# Side-chain substitutions in a helical minibinder against a TolC family protein

A binder that lies against exposed helices has to cover hydrophobic side chains while accommodating the charged and polar groups among them. The site studied here, on a TolC family protein from an unclassified Sphingobacterium, poses this problem with a mixture of aromatic rings, leucines and glutamates. All structures and effects on binding described below come from computation, and none has been measured.

The target sequence, which may be one domain of the protein, is: MNLLLSKNTVNYTTGNQKLKVGEQQLKVAENNLSMAVKQYQAGLIDVTELLAAENDWYKVNLGYFNNVLQQRTAAVELLHTSGKLLQTIHE

The starting design, a 64-residue minibinder, is: SALEEFREAKRKIREDLDEGDLDGLERDAAKAIRLYLKLRRKGELSDDEIEYFKSLLEEVYEKV

Here is the predicted structure of the unmutated complex.
Amino acid sequence: MNLLLSKNTVNYTTGNQKLKVGEQQLKVAENNLSMAVKQYQAGLIDVTELLAAENDWYKVNLGYFNNVLQQRTAAVELLHTSGKLLQTIHE
Amino acid sequence: SALEEFREAKRKIREDLDEGDLDGLERDAAKAIRLYLKLRRKGELSDDEIEYFKSLLEEVYEKV
Repeated sequence: MNLLLSKNTVNYTTGNQKLKVGEQQLKVAENNLSMAVKQYQAGLIDVTELLAAENDWYKVNLGYFNNVLQQRTAAVELLHTSGKLLQTIHE
Repeated sequence: SALEEFREAKRKIREDLDEGDLDGLERDAAKAIRLYLKLRRKGELSDDEIEYFKSLLEEVYEKV
């Protein structure tokens, strides 16, 4: 019980940290994409560099989505473990 | 067309959110993102449409 609760607490805390980092990654990827789109439309870069920025933006956004889903799972597991401990105490 | 597919993918995202279908949401969001990037590259999205889609993704991340 204590080891599982500790593991689930670390997973939850780590997941929150990943989401905070992911928010910064989203901002960076959007800034890079916005710049690359403008430069491409102005003829300053070719499509290869634009596609690289698009692929990064795509990957960062889908990675963030997956991190959000993983964090929901970590939250549910933490609550479930805490609820089992509470049930054991009330016996 | 890409524009029609993009509109359909956005509608599917709304349905997935309403139904709590997280697997469908992941697939539909990925498709919408690919179409968004293609349309944005071609200059076929207005600034309002770009901001709307960014807000839709924020809503997805908040409600998941």

The binder meets the target mainly through its second and third helices. Every substitution is in the binder, and each candidate is built from and compared with the working design, the best found up to that point.

## Threonine in place of Arg40, arginine in place of Tyr61

Introduced together, threonine in place of Arg40 and arginine in place of Tyr61 are a major setback for predicted binding. Arg40, on the second helix, forms a salt bridge with target Glu30 and rests against target Leu33. Tyr61, on the third, lies against target Leu26, Tyr64 and Phe65 and hydrogen-bonds to target Asn61. The candidate has no reliable bound structure. Either the lost salt bridge or a charge among hydrophobic groups could be responsible.

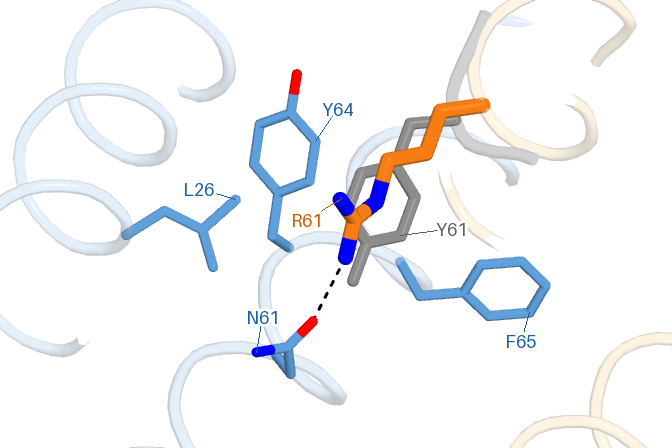
Arginine in place of Tyr61, with the old side chain gray, the new one orange, and target Leu26, Asn61, Tyr64 and Phe65 blue. Dashes in these pictures mark polar contacts in a single prediction; only those that persist from model to model count as bonds in the text.

## Glutamine in place of Leu37, methionine in place of Leu57

The variant with glutamine in place of Leu37 and methionine in place of Leu57 is predicted to bind much worse. Both leucines contact target Trp57 from neighbouring helices, and Leu37 also reaches target Leu33 and Glu54. The model cannot place the variant with confidence. A polar amide and a more flexible chain may cover the indole poorly, though their effects cannot be separated.

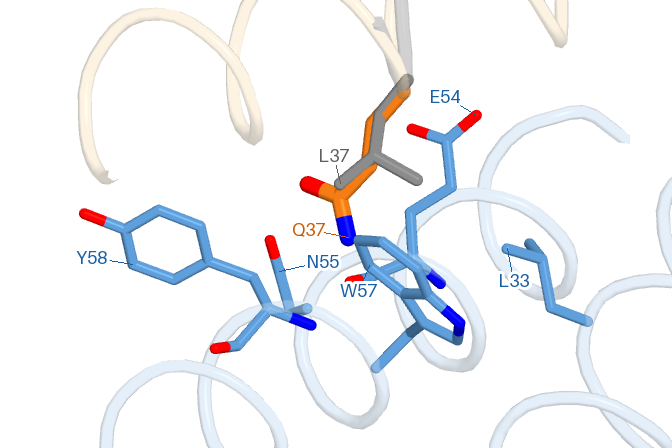
Glutamine in place of Leu37, overlaid on the earlier pose near target Leu33, Glu54 and Trp57.

## Tryptophan in place of Arg34

The computed outcome for tryptophan in place of Arg34, relative to the working design, is a large loss. The arginine extends from the second helix to lie against target Tyr58, whereas the variant finds no convincing position. A long, flexible cation can settle along an aromatic face in a way that a rigid indole perhaps cannot.

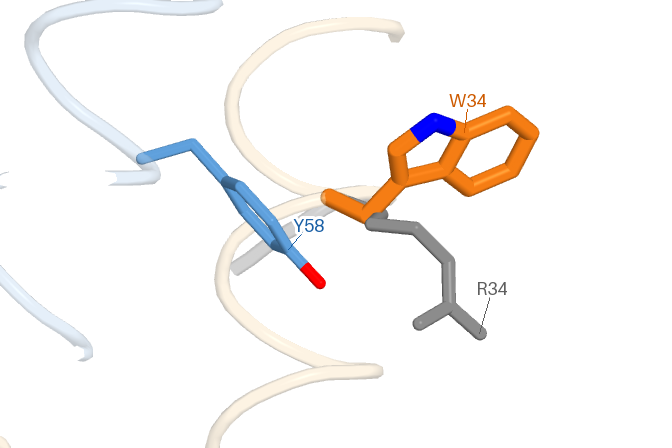
Tryptophan in place of Arg34, overlaid on the earlier pose beside target Tyr58.

## Aspartate in place of Leu25

The likely effect of aspartate in place of Leu25 is that predicted binding becomes far weaker. This second-helix leucine helps to cover target Phe65, and with aspartate the bound arrangement is uncertain. A short carboxylate offers little nonpolar surface and is costly to remove from water, which plausibly explains the result.

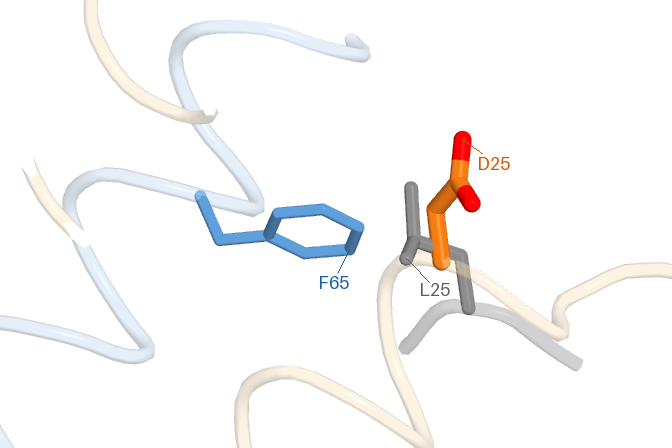
Aspartate in place of Leu25, superimposed on the earlier pose beside target Phe65.

## Phenylalanine in place of Tyr61

Against the target, phenylalanine in place of Tyr61 makes for a better predicted binder. The ring keeps its contacts with target Leu26, Tyr64 and Phe65, while the hydrogen bonds to target Asn61 and its backbone disappear. Those bonds may not repay the cost of stripping water from the tyrosine hydroxyl. Phe61 is carried into the working design.

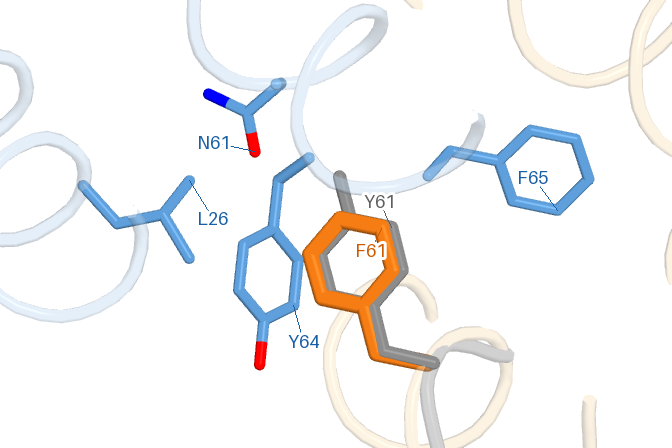
Phenylalanine in place of Tyr61, with target Leu26, Asn61, Tyr64 and Phe65.

## Tyrosine in place of Arg41

As for tyrosine in place of Arg41, the binder ends up binding far worse in the model. The arginine, late in the second helix, lies along target Leu50 and Leu51 and forms a salt bridge with target Glu54. The variant yields no dependable complex. Tyrosine could supply nonpolar surface but cannot pair charges with the glutamate, which may be the decisive difference.

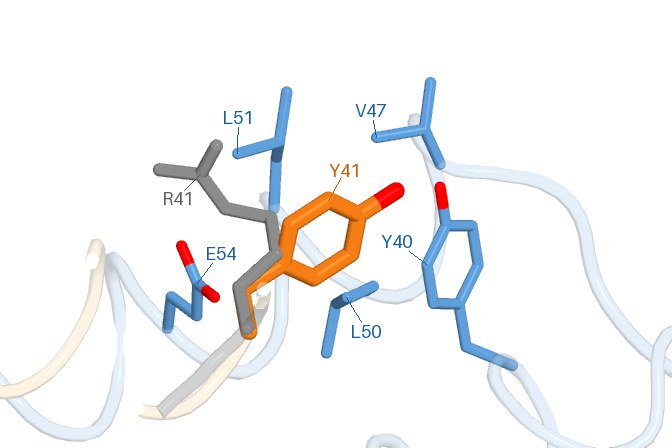
Tyrosine in place of Arg41, overlaid on the earlier pose near target Leu50, Leu51 and Glu54.

## Glutamine in place of Leu22, isoleucine in place of Leu57

Introduced into this binder, glutamine in place of Leu22 and isoleucine in place of Leu57 are a severe setback for modelled binding. Leu22, early in the second helix, meets target Leu69, and Leu57 meets target Trp57. The variant's placement is unresolved. Added polarity at the first position or branching near the backbone at the second could each disturb the fit.

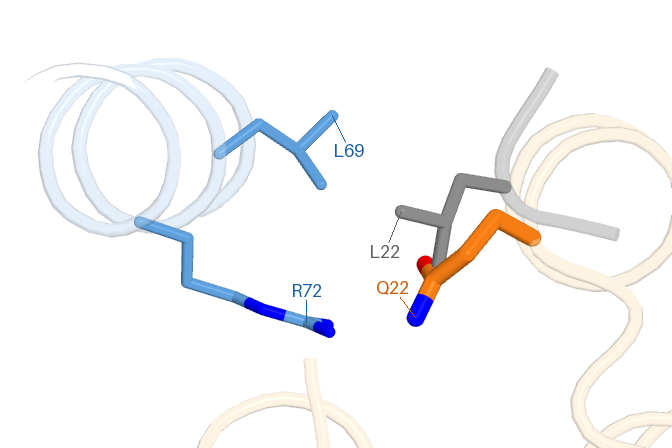
Glutamine in place of Leu22, with target Leu69 and Arg72.

## Tyrosine in place of Leu57

The variant with tyrosine in place of Leu57 is expected to bind much worse. The leucine's contact with target Trp57 gives way to no well-defined interface. Here the position changes alone, and the result suggests that the space beside the indole suits leucine's shape better than a larger, rigid ring.

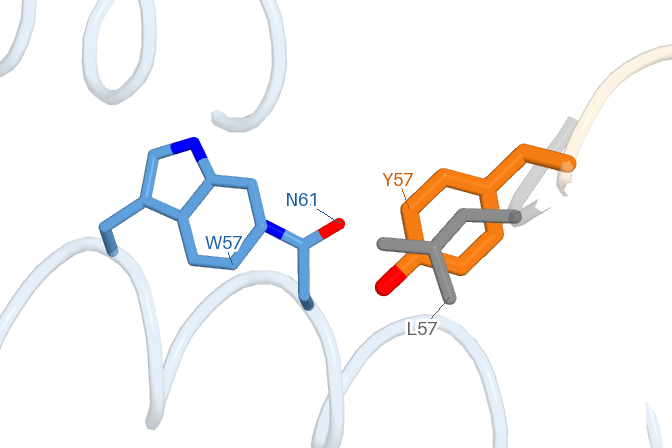
Tyrosine in place of Leu57, superimposed on the earlier pose near target Trp57 and Asn61.

## Histidine in place of Phe61

The predicted outcome for histidine in place of Phe61 is a heavy loss. Phenylalanine sits among target Leu26, Tyr64 and Phe65, but the histidine variant cannot be positioned reliably. Together with the tyrosine and arginine results, this suggests that the site favors a hydrophobic ring without polar groups.

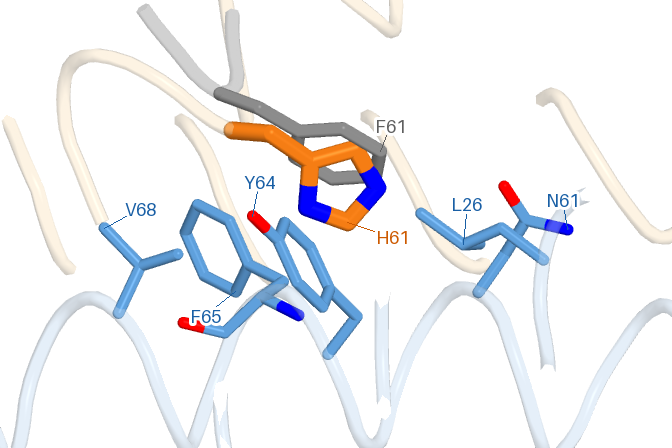
Histidine in place of Phe61, overlaid on the earlier pose near target Leu26, Tyr64 and Phe65.

## Phenylalanine in place of Tyr36

The likely effect of phenylalanine in place of Tyr36 is stronger predicted binding. Both rings rest against target Trp57 from the second helix, and elsewhere binder Phe61 loses contact with target Leu26. These contacts do not explain the gain, although a ring without a hydroxyl may be easier to bury. Phe36 joins Phe61 in the working design.

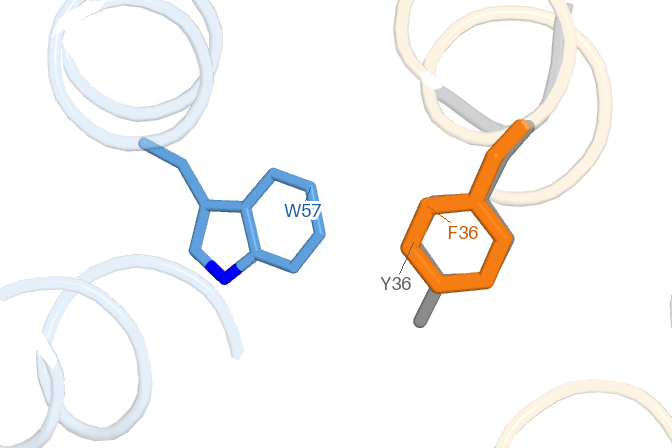
Phenylalanine in place of Tyr36, beside target Trp57.

## Aspartate in place of Glu26, alanine in place of Arg40

Against the target, aspartate in place of Glu26 with alanine in place of Arg40 makes for a far worse computed binder. Glu26, on the second helix, touches target Phe65, while Arg40 pairs with target Glu30. No trustworthy complex emerges. Aspartate shortens the nonpolar stem available to the ring and alanine removes the charge pair, so either may matter.

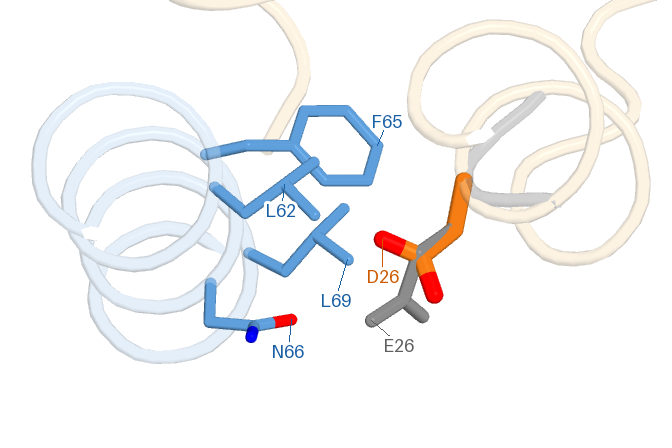
Aspartate in place of Glu26, superimposed on the earlier pose near target Leu62, Phe65 and Leu69.

## Methionine in place of Arg40, arginine in place of Lys54

As for methionine in place of Arg40 and arginine in place of Lys54, the binder ends up with much poorer predicted binding. The original residues converge from the second and third helices to form salt bridges with target Glu30. The variant's binding mode is uncertain, so a positive charge at position 54 does not appear sufficient. The neutral methionine, the arginine's different geometry, or both could be at fault.

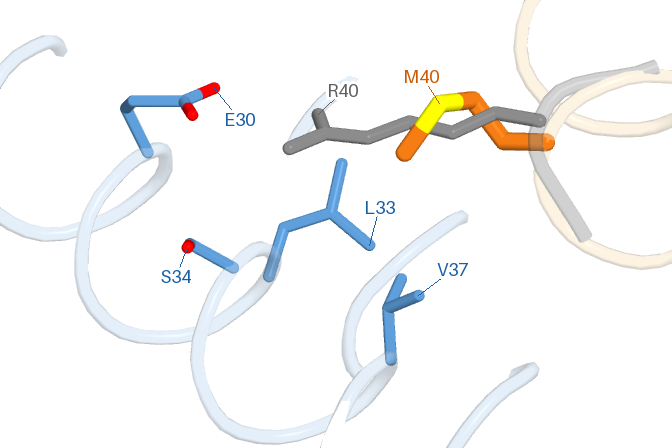
Methionine in place of Arg40, overlaid on the earlier pose near target Glu30 and Leu33.

## Tryptophan in place of Arg34, valine in place of Phe53

Introduced together, tryptophan in place of Arg34 and valine in place of Phe53 are a large setback for expected binding. Arg34 lies against target Tyr58, while Phe53, on the third helix, only grazes target Trp57. The model settles on no clear arrangement. Because the tryptophan alone has a similar effect, the valine offers no evident rescue, and its own contribution is unknown.

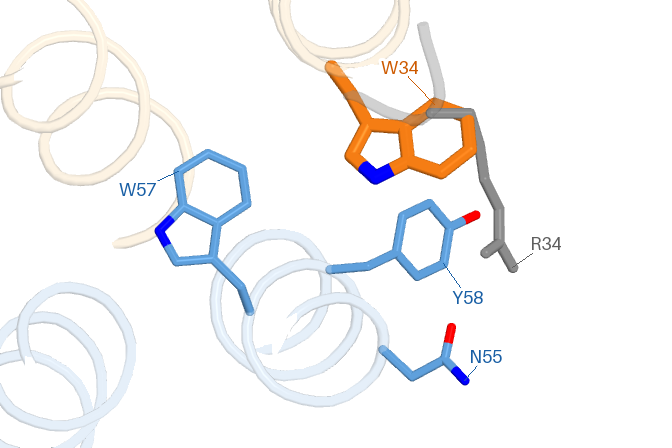
Tryptophan in place of Arg34, superimposed on the earlier pose near target Asn55, Trp57 and Tyr58.

## Isoleucine in place of Lys54, alanine in place of Val64

The variant with isoleucine in place of Lys54 and alanine in place of Val64 binds far worse, by prediction. Lys54 pairs with target Glu30, and Val64, the binder's terminal residue, contacts target Val68 and Leu69. No secure placement is found. The candidate gives up both a charge and some hydrophobic surface, and the loss cannot be apportioned between them.

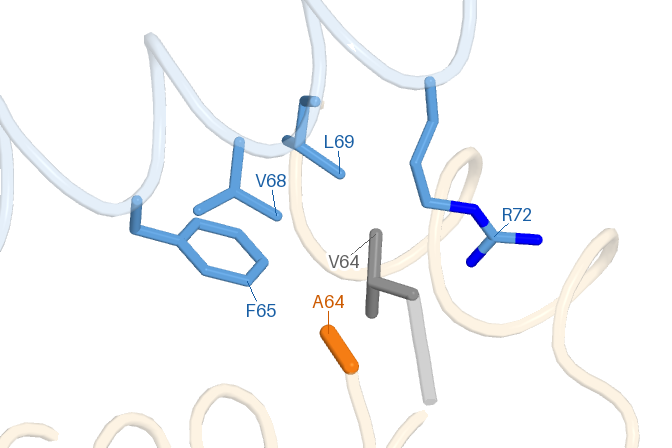
Alanine in place of Val64, with target Phe65, Val68, Leu69 and Arg72.

## Phenylalanine in place of Leu22

The computed outcome for phenylalanine in place of Leu22 is essentially a wash. The ring retains the contact with target Leu69 and also reaches target Arg72. The position evidently has room for a larger hydrophobic group, but the added contact brings no clear benefit, and the working design keeps leucine.

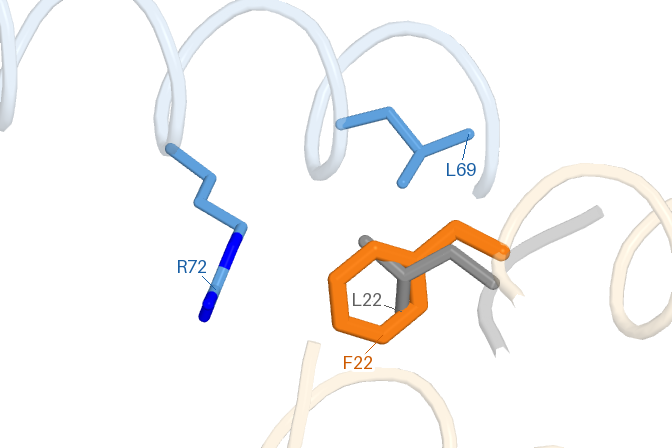
Phenylalanine in place of Leu22, beside target Leu69 and Arg72.

## Glycine in place of Lys54

The likely effect of glycine in place of Lys54 is that modelled binding becomes much weaker. The lysine lies against target Glu30 and forms a salt bridge with it, whereas the variant has no credible bound position. This supports a role for the charge pair, although glycine may also destabilize the third helix.

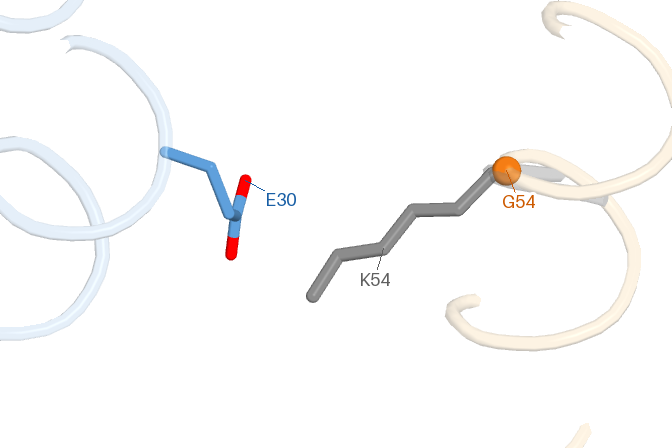
Glycine in place of Lys54, overlaid on the earlier pose beside target Glu30.

## Phenylalanine in place of Leu22, leucine in place of Ala29

Against the target, phenylalanine in place of Leu22 with leucine in place of Ala29 makes for a better predicted binder. Phe22 again meets target Leu69 and Arg72. Ala29, on the second helix, has no consistent target contact, but leucine there reaches target Phe65, and binder Ala30 gains contact with target Tyr58. Since Phe22 alone is neutral, the gain probably comes from Leu29 filling space beside Phe65, perhaps in cooperation with Phe22. Both substitutions enter the working design.

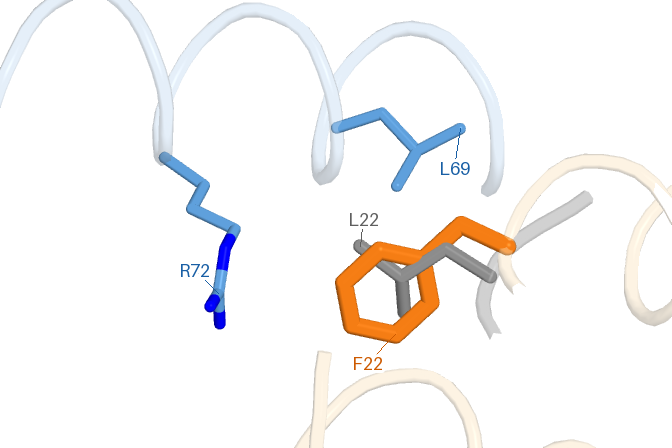
Phenylalanine in place of Leu22, with target Leu69 and Arg72.

## Aspartate in place of Arg34, leucine in place of Gly43

As for aspartate in place of Arg34 and leucine in place of Gly43, the binder ends up binding far worse in the prediction. Arg34 rests on target Tyr58, while Gly43, in the loop after the second helix, only brushes target Gln41. The complex is no longer well determined. A short anion may suit the aromatic face poorly, and leucine may strain a turn that depends on glycine.

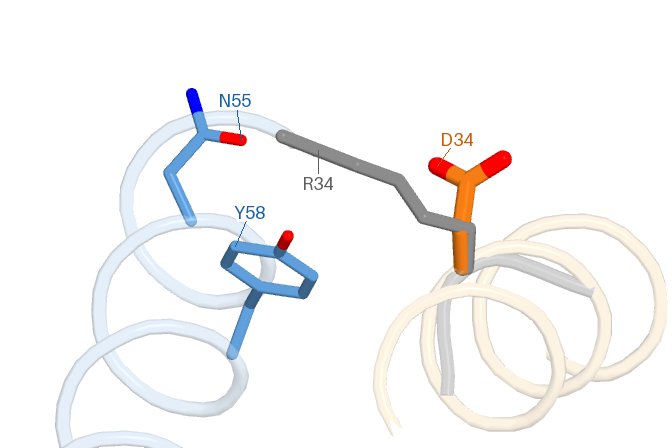
Aspartate in place of Arg34, superimposed on the earlier pose near target Asn55 and Tyr58.

## Phenylalanine in place of Val64

Introduced into this binder, phenylalanine in place of Val64 is a setback for predicted binding. The ring keeps valine's contacts with target Val68 and Leu69 and adds packing against target Phe65 and Arg72. However, the backbone hydrogen bond to that arginine disappears, and binder Phe22 loses contact with it too. The larger group seems to displace interactions worth more than those it adds, and valine stays.

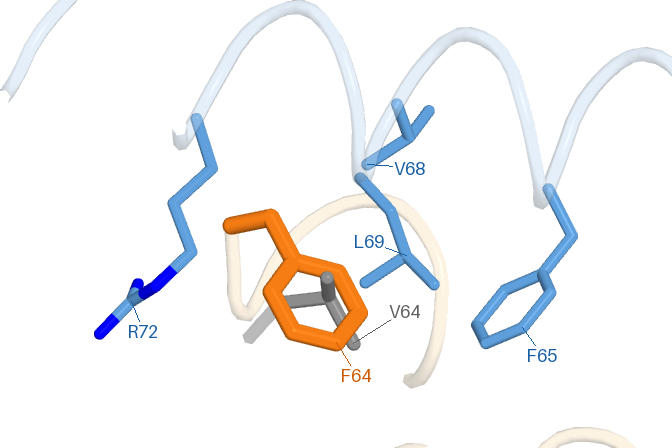
Phenylalanine in place of Val64, with target Phe65, Val68, Leu69 and Arg72.

## The resulting design and what the site favors

The best design carries phenylalanine in place of Leu22, Tyr36 and Tyr61, and leucine in place of Ala29. It has a confidently modelled interface and is predicted to bind far better than the starting design.

Its sequence is: SALEEFREAKRKIREDLDEGDFDGLERDLAKAIRLFLKLRRKGELSDDEIEYFKSLLEEVFEKV

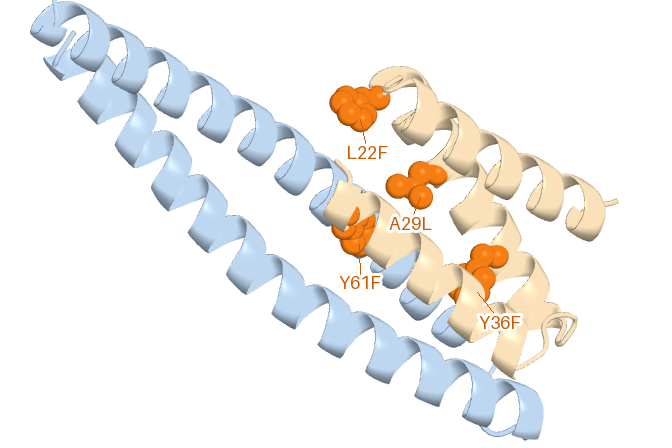
The final complex, with the target pale blue, the binder pale orange, and side chains that differ from the start as orange spheres.

The predictions favor close, largely nonpolar coverage of the target's aromatic residues. Target Phe65 is surrounded by binder Leu25, Glu26, Leu29, Val60 and Phe61, and target Trp57 by binder Ile33, Phe36, Leu37 and Leu57. Phenylalanine is preferred to tyrosine at positions 36 and 61, even at the expense of hydrogen bonds at the latter. Binder position 22 accepts leucine or phenylalanine against target Leu69.

Around these patches, the predictions favor long, positively charged side chains: Arg40 and Lys54 toward target Glu30, Arg41 toward target Glu54, and Arg34 along target Tyr58. The evidence for Arg40 is the least direct, since it changes only alongside other residues.

The predictions argue against removing those charges, placing aspartate at position 25 or histidine at 61, and introducing the bulky rings tried at 34, 57 and 64. Added size appears most useful where it fills unoccupied space, as at position 29, while leaving neighbouring interactions intact.